Engineer: The target is a DUF86 domain-containing protein from Desulfovibrio: MSKSTKKYIYKLLESAKKIEEITDKENFSSFLAPKSWIIRDAVARRFLIIASVSEILFNKHMEFCMKYPEIPFSAMQGMKRYLTEIQDGDIDWAIVWQTTQEKIPELIKHCDEVISATASLDLLGDIEIHIC

The starting design is a 69-residue minibinder: QEEEEEEEELRELIERVRQIFRAFLEWLGPRYAPNEARLRRILDREVEDTVRVFRRRQREEEEEEEEEQ

Co-folded model of the target and the binder:
């Protein structure tokens, strides 16, 4: 995994973990409450970062994306389009909440798996065997 | 031909946009189907914008070539 690609995967992981942190003390009702707009904006901001990183990886490192199909690089770009649309009414925040609860844990798991897989290869490549 | 290559490029740009929305809808799952109509309108608008930008660039290139005569 290149240094550039590694940077982007860590950015995906970091942003997904921040979504978990932001939503840790929320539930469906509290997230949707009118007063929780700051929390919803914070979550949306993390999704925009995730989508932008996914777009960079998909456009500049497509072979990497194809190697790890469990990470939904194309689908996450759709979330950005959904969150930034202003012409067709308000965001359905129930969808955003469900995504944070159902899909973000999976994204974290798969990012961790990618990082672990490439770390093991790096370790093996750095192992020097001295036979006397 | 060059015109055929440009039309193929446009078709590929449009397909990339459609693939993003298809993947997103699939990722959300059937439970979120009530938003499908909204997503389709967003998709249609982005496709229209993609075509418009592409056609504008084609016209600008043609105008530049005519001016070089």
């Amino acid at each position: 995994m290149s240094k550039s690609t590694k940077k982007y995967i860590y950015k995906l992981l970091e942003s997904a973990k921040k979504i978990e942190e932001i939503t840790d003390k929320e539930n469906f009702s509290s997230f949707l409450a009118p007063k929780s707009w700051i929390i919803r904006d914070a979550v949306a901001r993390r999704f925009l970062i995730i989508a932008s990183v996914s777009e960079i990886l998909f456009n500049k490192h497509m072979e990497f994306c194809m190697k790890y199909p469990e990470i939904p690089f194309s689908a996450m770009q759709g979330m950005k389009r959904y969150l930034t649309e202003i012409q067709d009414g308000d965001i359905d925040w129930a969808i955003v909440w469900q995504t944070t609860q159902e899909k973000i844990p999976e994204l974290i798991k798969h990012c961790d798996e990618v990082i672990s897989a490439t770390a093991s290869l790096d370790l093996l490549g750095d192992i020097e065997i001295h036979i006397c | 031909q060059e015109e055929e290559e440009e039309e193929e490029e446009l078709r590929e740009l449009i397909e990339r946009v459609r693939q993003i929305f298809r993947a997103f809808l699939e990722w959300l799952g059937p439970r979120y189907a009530p938003n499908e109509a909204r997503l389709r309108r967003i998709l249609d608008r982005e496709v229209e914008d993609t075509v418009r930008v592409f056609r504008r660039r084609q016209r600008e290139e043609e105008e530049e070539e005519e001016e070089e005569q």

What does the site look like?

Analyst: The binder's first helix lies against a helical target surface that includes Ala75, Gly78, Met79, Arg81 and Tyr82. Its second helix passes target Ile95 and faces an acidic loop carrying Glu85, Asp88 and Asp90. All structures and binding effects here are computed, and none has been tested experimentally. Each trial edits the parent sequence, meaning the best design so far.

Engineer: True or false: R38K/R41G changes predicted binding very little.

Analyst: False; it deteriorates. In the second helix, Lys38 keeps arginine's hydrogen bond to the backbone of target Gly89 but loses the one to Asp90. Gly41 gives up the salt bridge to target Asp88, and glycine may also loosen the helix. Either edit could be responsible.

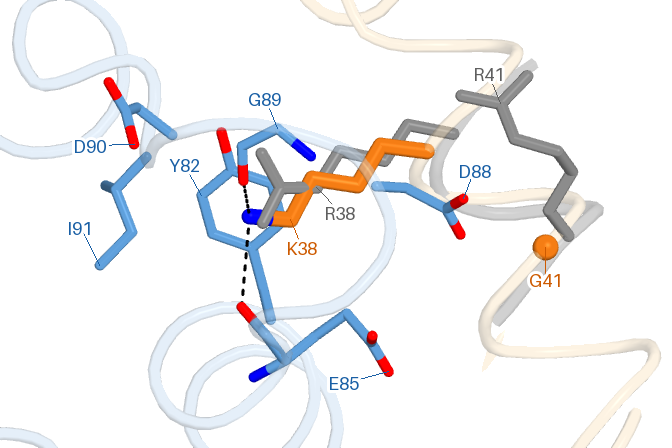
R38K/R41G beside target Tyr82, Asp88, Gly89 and Asp90, with old side chains gray, new ones orange and target residues blue. Dashes in these pictures mark polar contacts in a single prediction; a bond that most other predictions lack is treated as absent in the text.

Engineer: Would the F24N variant bind less well than the parent sequence?

Analyst: Yes, far less well, by prediction. Phe24, on the first helix, rests against target Ala75, Gly78, Met79 and Tyr82. With asparagine, the binder cannot be placed reliably. A small polar amide probably cannot replace a ring covering this largely nonpolar patch.

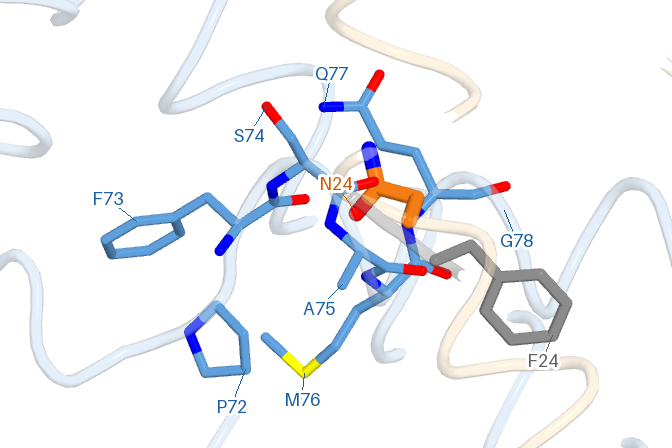
F24N laid onto the parent's pose, near target Ala75, Gln77 and Gly78.

Engineer: Tag F21M/R45L as better, worse or a tie.

Analyst: Worse, by a large predicted margin. Met21 keeps phenylalanine's contact with target Arg81 and adds Gly78. Leu45, however, loses arginine's salt bridges to target Glu85 and Asp88, and binder Arg38 and Arg41 stop packing against Asp88. Lost charge pairing is a plausible cause, though the edits are not separated.

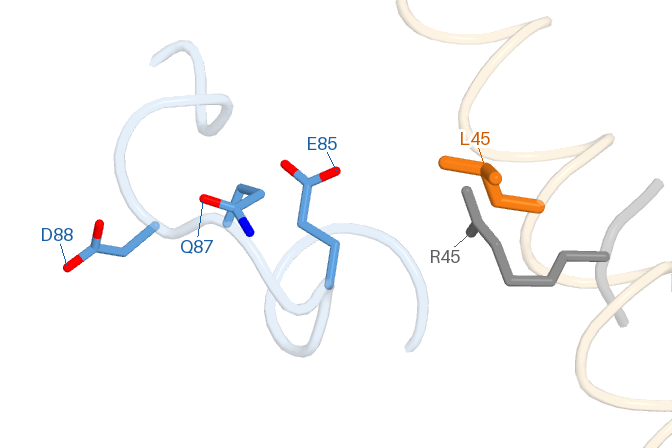
R45L beside target Glu85, Gln87 and Asp88.

Engineer: Does binding get worse or better with I42A?

Analyst: Much worse, the prediction says. Ile42, on the second helix, lies against target Glu85, which alanine only grazes. That seems little for so large a drop, so isoleucine's bulk may also brace the binder beside the loop.

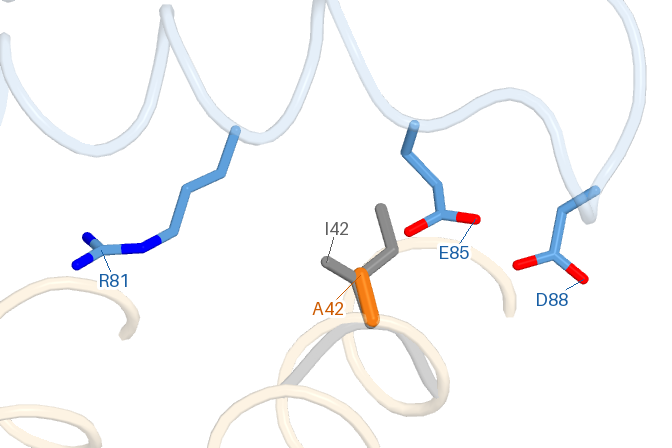
I42A near target Arg81, Glu85 and Asp88.

Engineer: True or false: R38L makes little difference.

Analyst: False; modelled binding weakens. Arg38 lies against target Tyr82 and Asp88 and hydrogen-bonds to the loop backbone. Leucine's side chain cannot donate such bonds and only brushes Tyr82 and Asp90, suggesting that reach and polarity matter here.

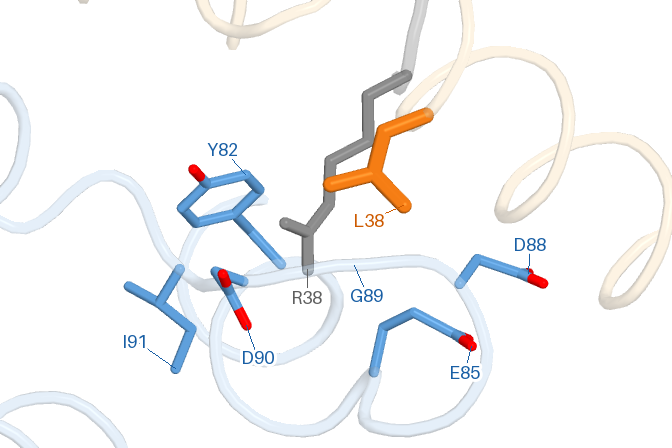
R38L beside target Tyr82, Asp88 and Asp90.

Engineer: Would R38E/R41H bind less well than the parent sequence?

Analyst: Yes, it is predicted to bind far less well. Glu38 trades the backbone hydrogen bonds for contact with target Ile86, and His41 loses the bridge to target Asp88. Binder Glu46 also ends up near target Glu85. Repulsion from the acidic loop probably compounds the lost bonds.

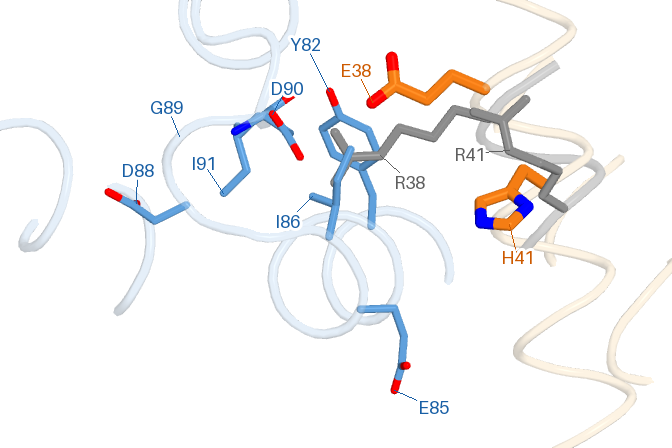
R38E/R41H near target Glu85, Ile86 and Asp88.

Engineer: Better, worse or a tie for W27M?

Analyst: Far worse, as modelled. Trp27, late in the first helix, spans target Pro72, Ala75, Met76, Thr99 and Lys103. The methionine variant finds no dependable placement. Being hydrophobic is apparently insufficient without the broad, rigid ring.

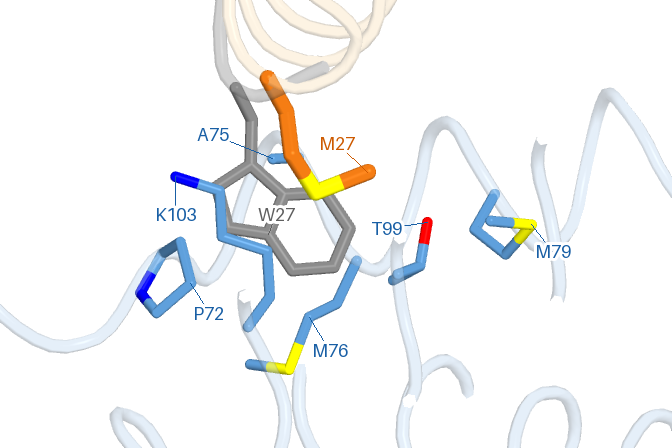
W27M among target Pro72, Met76, Thr99 and Lys103.

Engineer: Can you tell me whether binding gets worse or better with E12R?

Analyst: Better, by prediction, and E12R joins the parent sequence. Neither residue at this first-helix position holds a target contact. A turn away, however, binder Arg16 now meets target Phe58 and hydrogen-bonds to Ser74 and Gln77, while binder Arg38 loses its bond to target Asp90. Perhaps removing Glu12 frees Arg16 from an internal attraction.

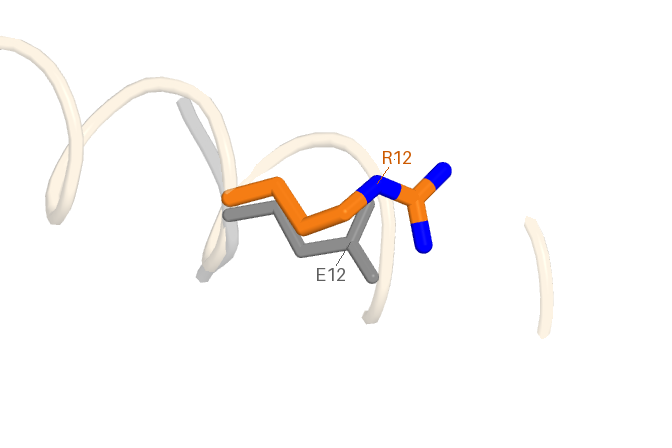
E12R, with no target residue close enough to draw.

Engineer: True or false: A23D/R38L leaves binding nearly unchanged.

Analyst: False; predicted binding deteriorates. Asp23 keeps alanine's contacts with target Ser74 and Ala75 and adds a hydrogen bond to Ser74. Leu38 loses arginine's bonds to target Tyr82 and the loop backbone, and binder Arg41 loses its salt bridge. R38L was unfavorable alone, so A23D's own effect remains unclear.

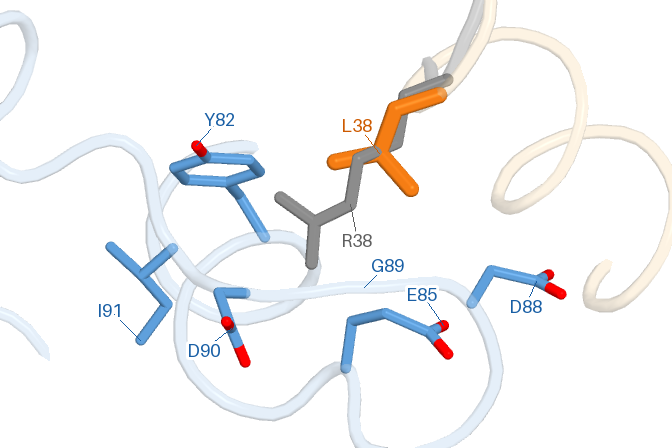
R38L near target Tyr82, Asp88 and Gly89.

Engineer: Would Y32A/N35Q bind less well?

Analyst: No, it is expected to bind better, and both edits are carried forward. Early in the second helix, Ala32 gives up most of tyrosine's contact with target Ile95. Gln35 keeps asparagine's hydrogen bond to target Tyr82 and contact with Ile95, and now also packs against Tyr82 and Asp92. Its extra length may improve the fit, but neither edit is tested alone.

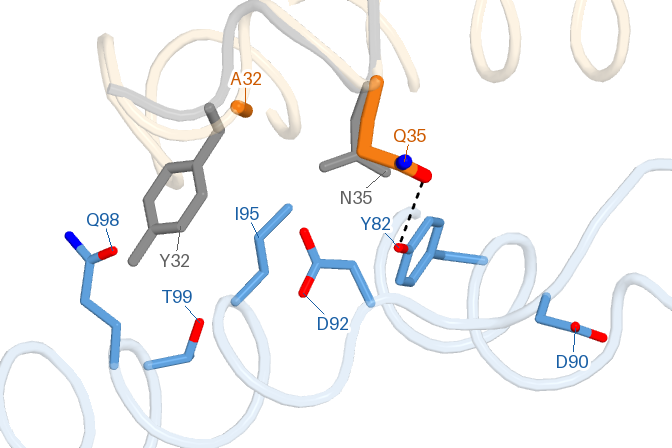
Y32A/N35Q beside target Tyr82, Asp92 and Ile95.

Engineer: Tag R31Q as better, worse or a tie.

Analyst: A predicted tie, so the parent sequence keeps Arg31. Both side chains lean on target Gln98, and glutamine adds a hydrogen bond to it. That bond may merely replace one with water.

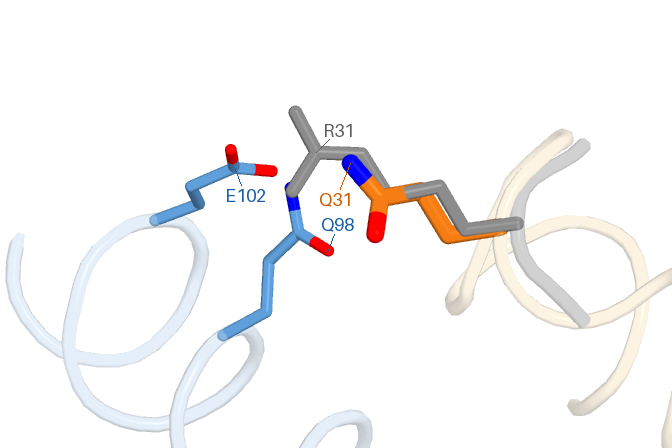
R31Q near target Gln98 and Glu102.

Engineer: Does binding get worse or better with R38L/D49R?

Analyst: Most likely neither, by prediction, and neither edit is kept. Leu38 exchanges the loop hydrogen bonds for contact with target Ile86, while binder Arg41 and Arg45 lose bridges to target Asp88 and Glu85, respectively. Arg49 just reaches Glu85, whereas Asp49 had no lasting contact. The added positive charge or the new packing may offset the losses.

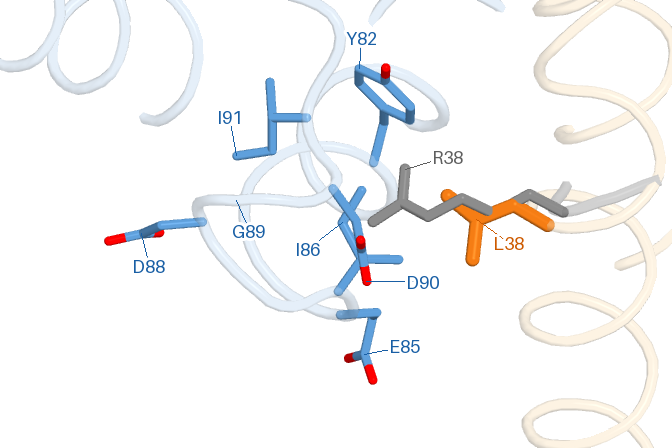
R38L beside target Glu85, Ile86 and Asp88.

Engineer: True or false: V17A changes binding very little.

Analyst: False; computed binding weakens. Neither side chain at this first-helix position steadily touches the target, yet binder Arg16 loses its bond to target Ser74, and binder Ile20 leaves target Arg81. Other contacts form, so the explanation is uncertain, but valine may support the helix's position.

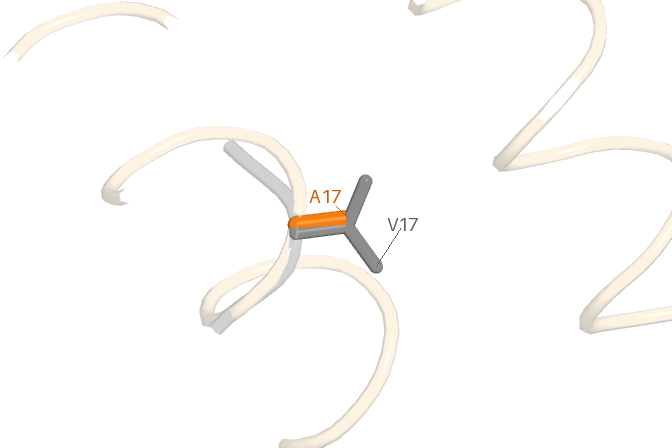
V17A, with no target residue near enough to show.

Engineer: Would F24S/R41N bind less well than the parent sequence?

Analyst: Yes, far less well in the prediction. The edits remove the ring covering target Gly78 and Met79 and the charge paired with Asp88, and no reliable bound arrangement emerges. Given F24N, losing the ring could be enough, although R41N may contribute.

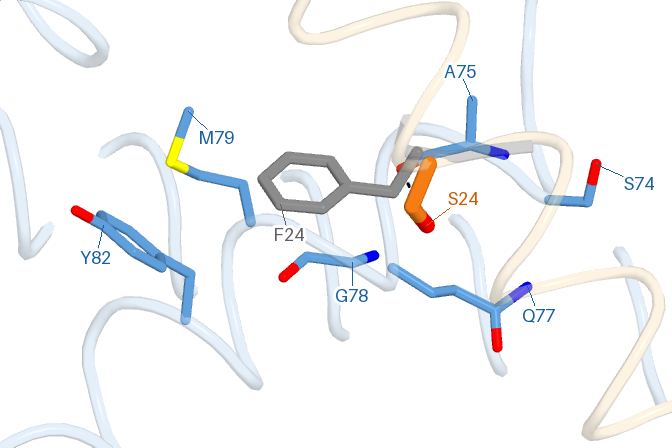
F24S near target Ala75, Gly78, Met79 and Tyr82.

Engineer: Better, worse or a tie for L28V/L39I?

Analyst: Better, as modelled, so both enter the parent sequence. Val28 touches target Ile95 and Ile39 touches target Tyr82, as the leucines did. Binder Arg38 regains its bond to the backbone of target Asp90, while binder Phe24 loses contact with target Ala75. Branching nearer the backbone may subtly reseat the helices, though neither edit can be credited separately.

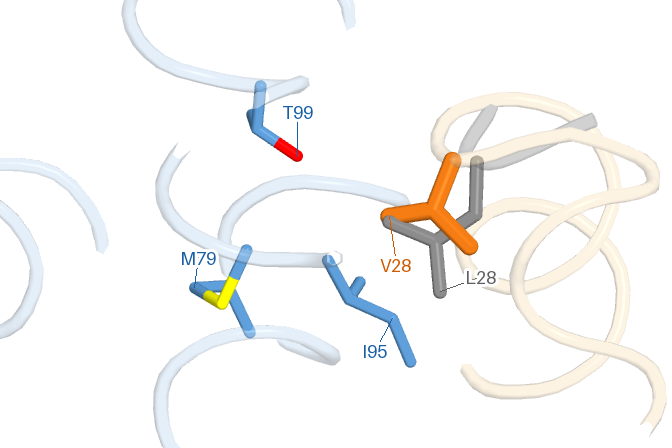
L28V beside target Met79, Ile95 and Thr99.

Engineer: Can you tell me whether Q19L makes binding worse or better?

Analyst: Neither is expected, so Gln19 stays. It has no stable target contact, and leucine only skims target Phe58 and Ser74, probably burying too little surface to matter.

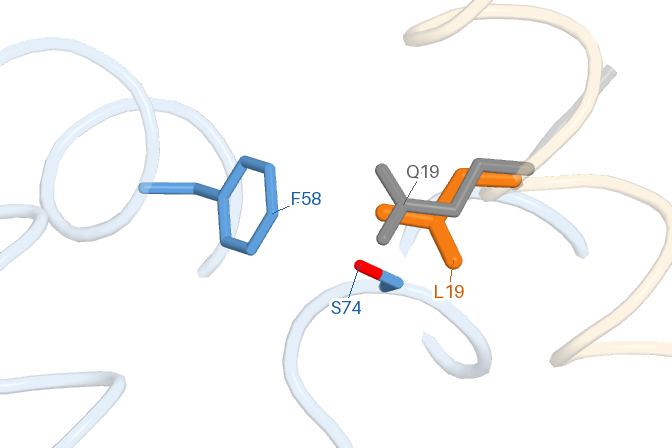
Q19L near target Phe58 and Ser74.

Engineer: Which design is best overall?

Analyst: The one carrying E12R/L28V/Y32A/N35Q/L39I, which has a confidently modelled interface and is predicted to bind far better than the start: QEEEEEEEELRRLIERVRQIFRAFLEWVGPRAAPQEARIRRILDREVEDTVRVFRRRQREEEEEEEEEQ

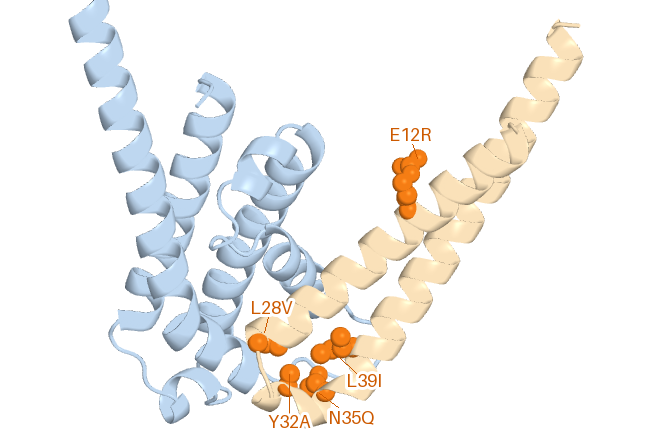
The final complex, with the target pale blue, the binder pale orange and side chains that differ from the start as orange spheres.

Engineer: What does this target want from a binder?

Analyst: The predictions favor large aromatic side chains at binder positions 24 and 27, covering the target's helical surface around Met79. Facing the acidic loop, they favor arginines at binder positions 38, 41 and 45 for backbone hydrogen bonds and salt bridges, with isoleucine's bulk at 42. Around target Tyr82 and Ile95, they prefer binder Ala32 with Gln35, and Val28 with Ile39, each supported only as a pair. Away from direct contact, binder Arg12 and Val17 appear to help Arg16 engage the target.

They disfavor replacing those aromatic rings with polar or flexible side chains, shrinking Val17 or Ile42 to alanine, and removing positive charge near the loop without compensation. An extra contact at the rim, as at binder position 19 or 31, brings no clear predicted gain.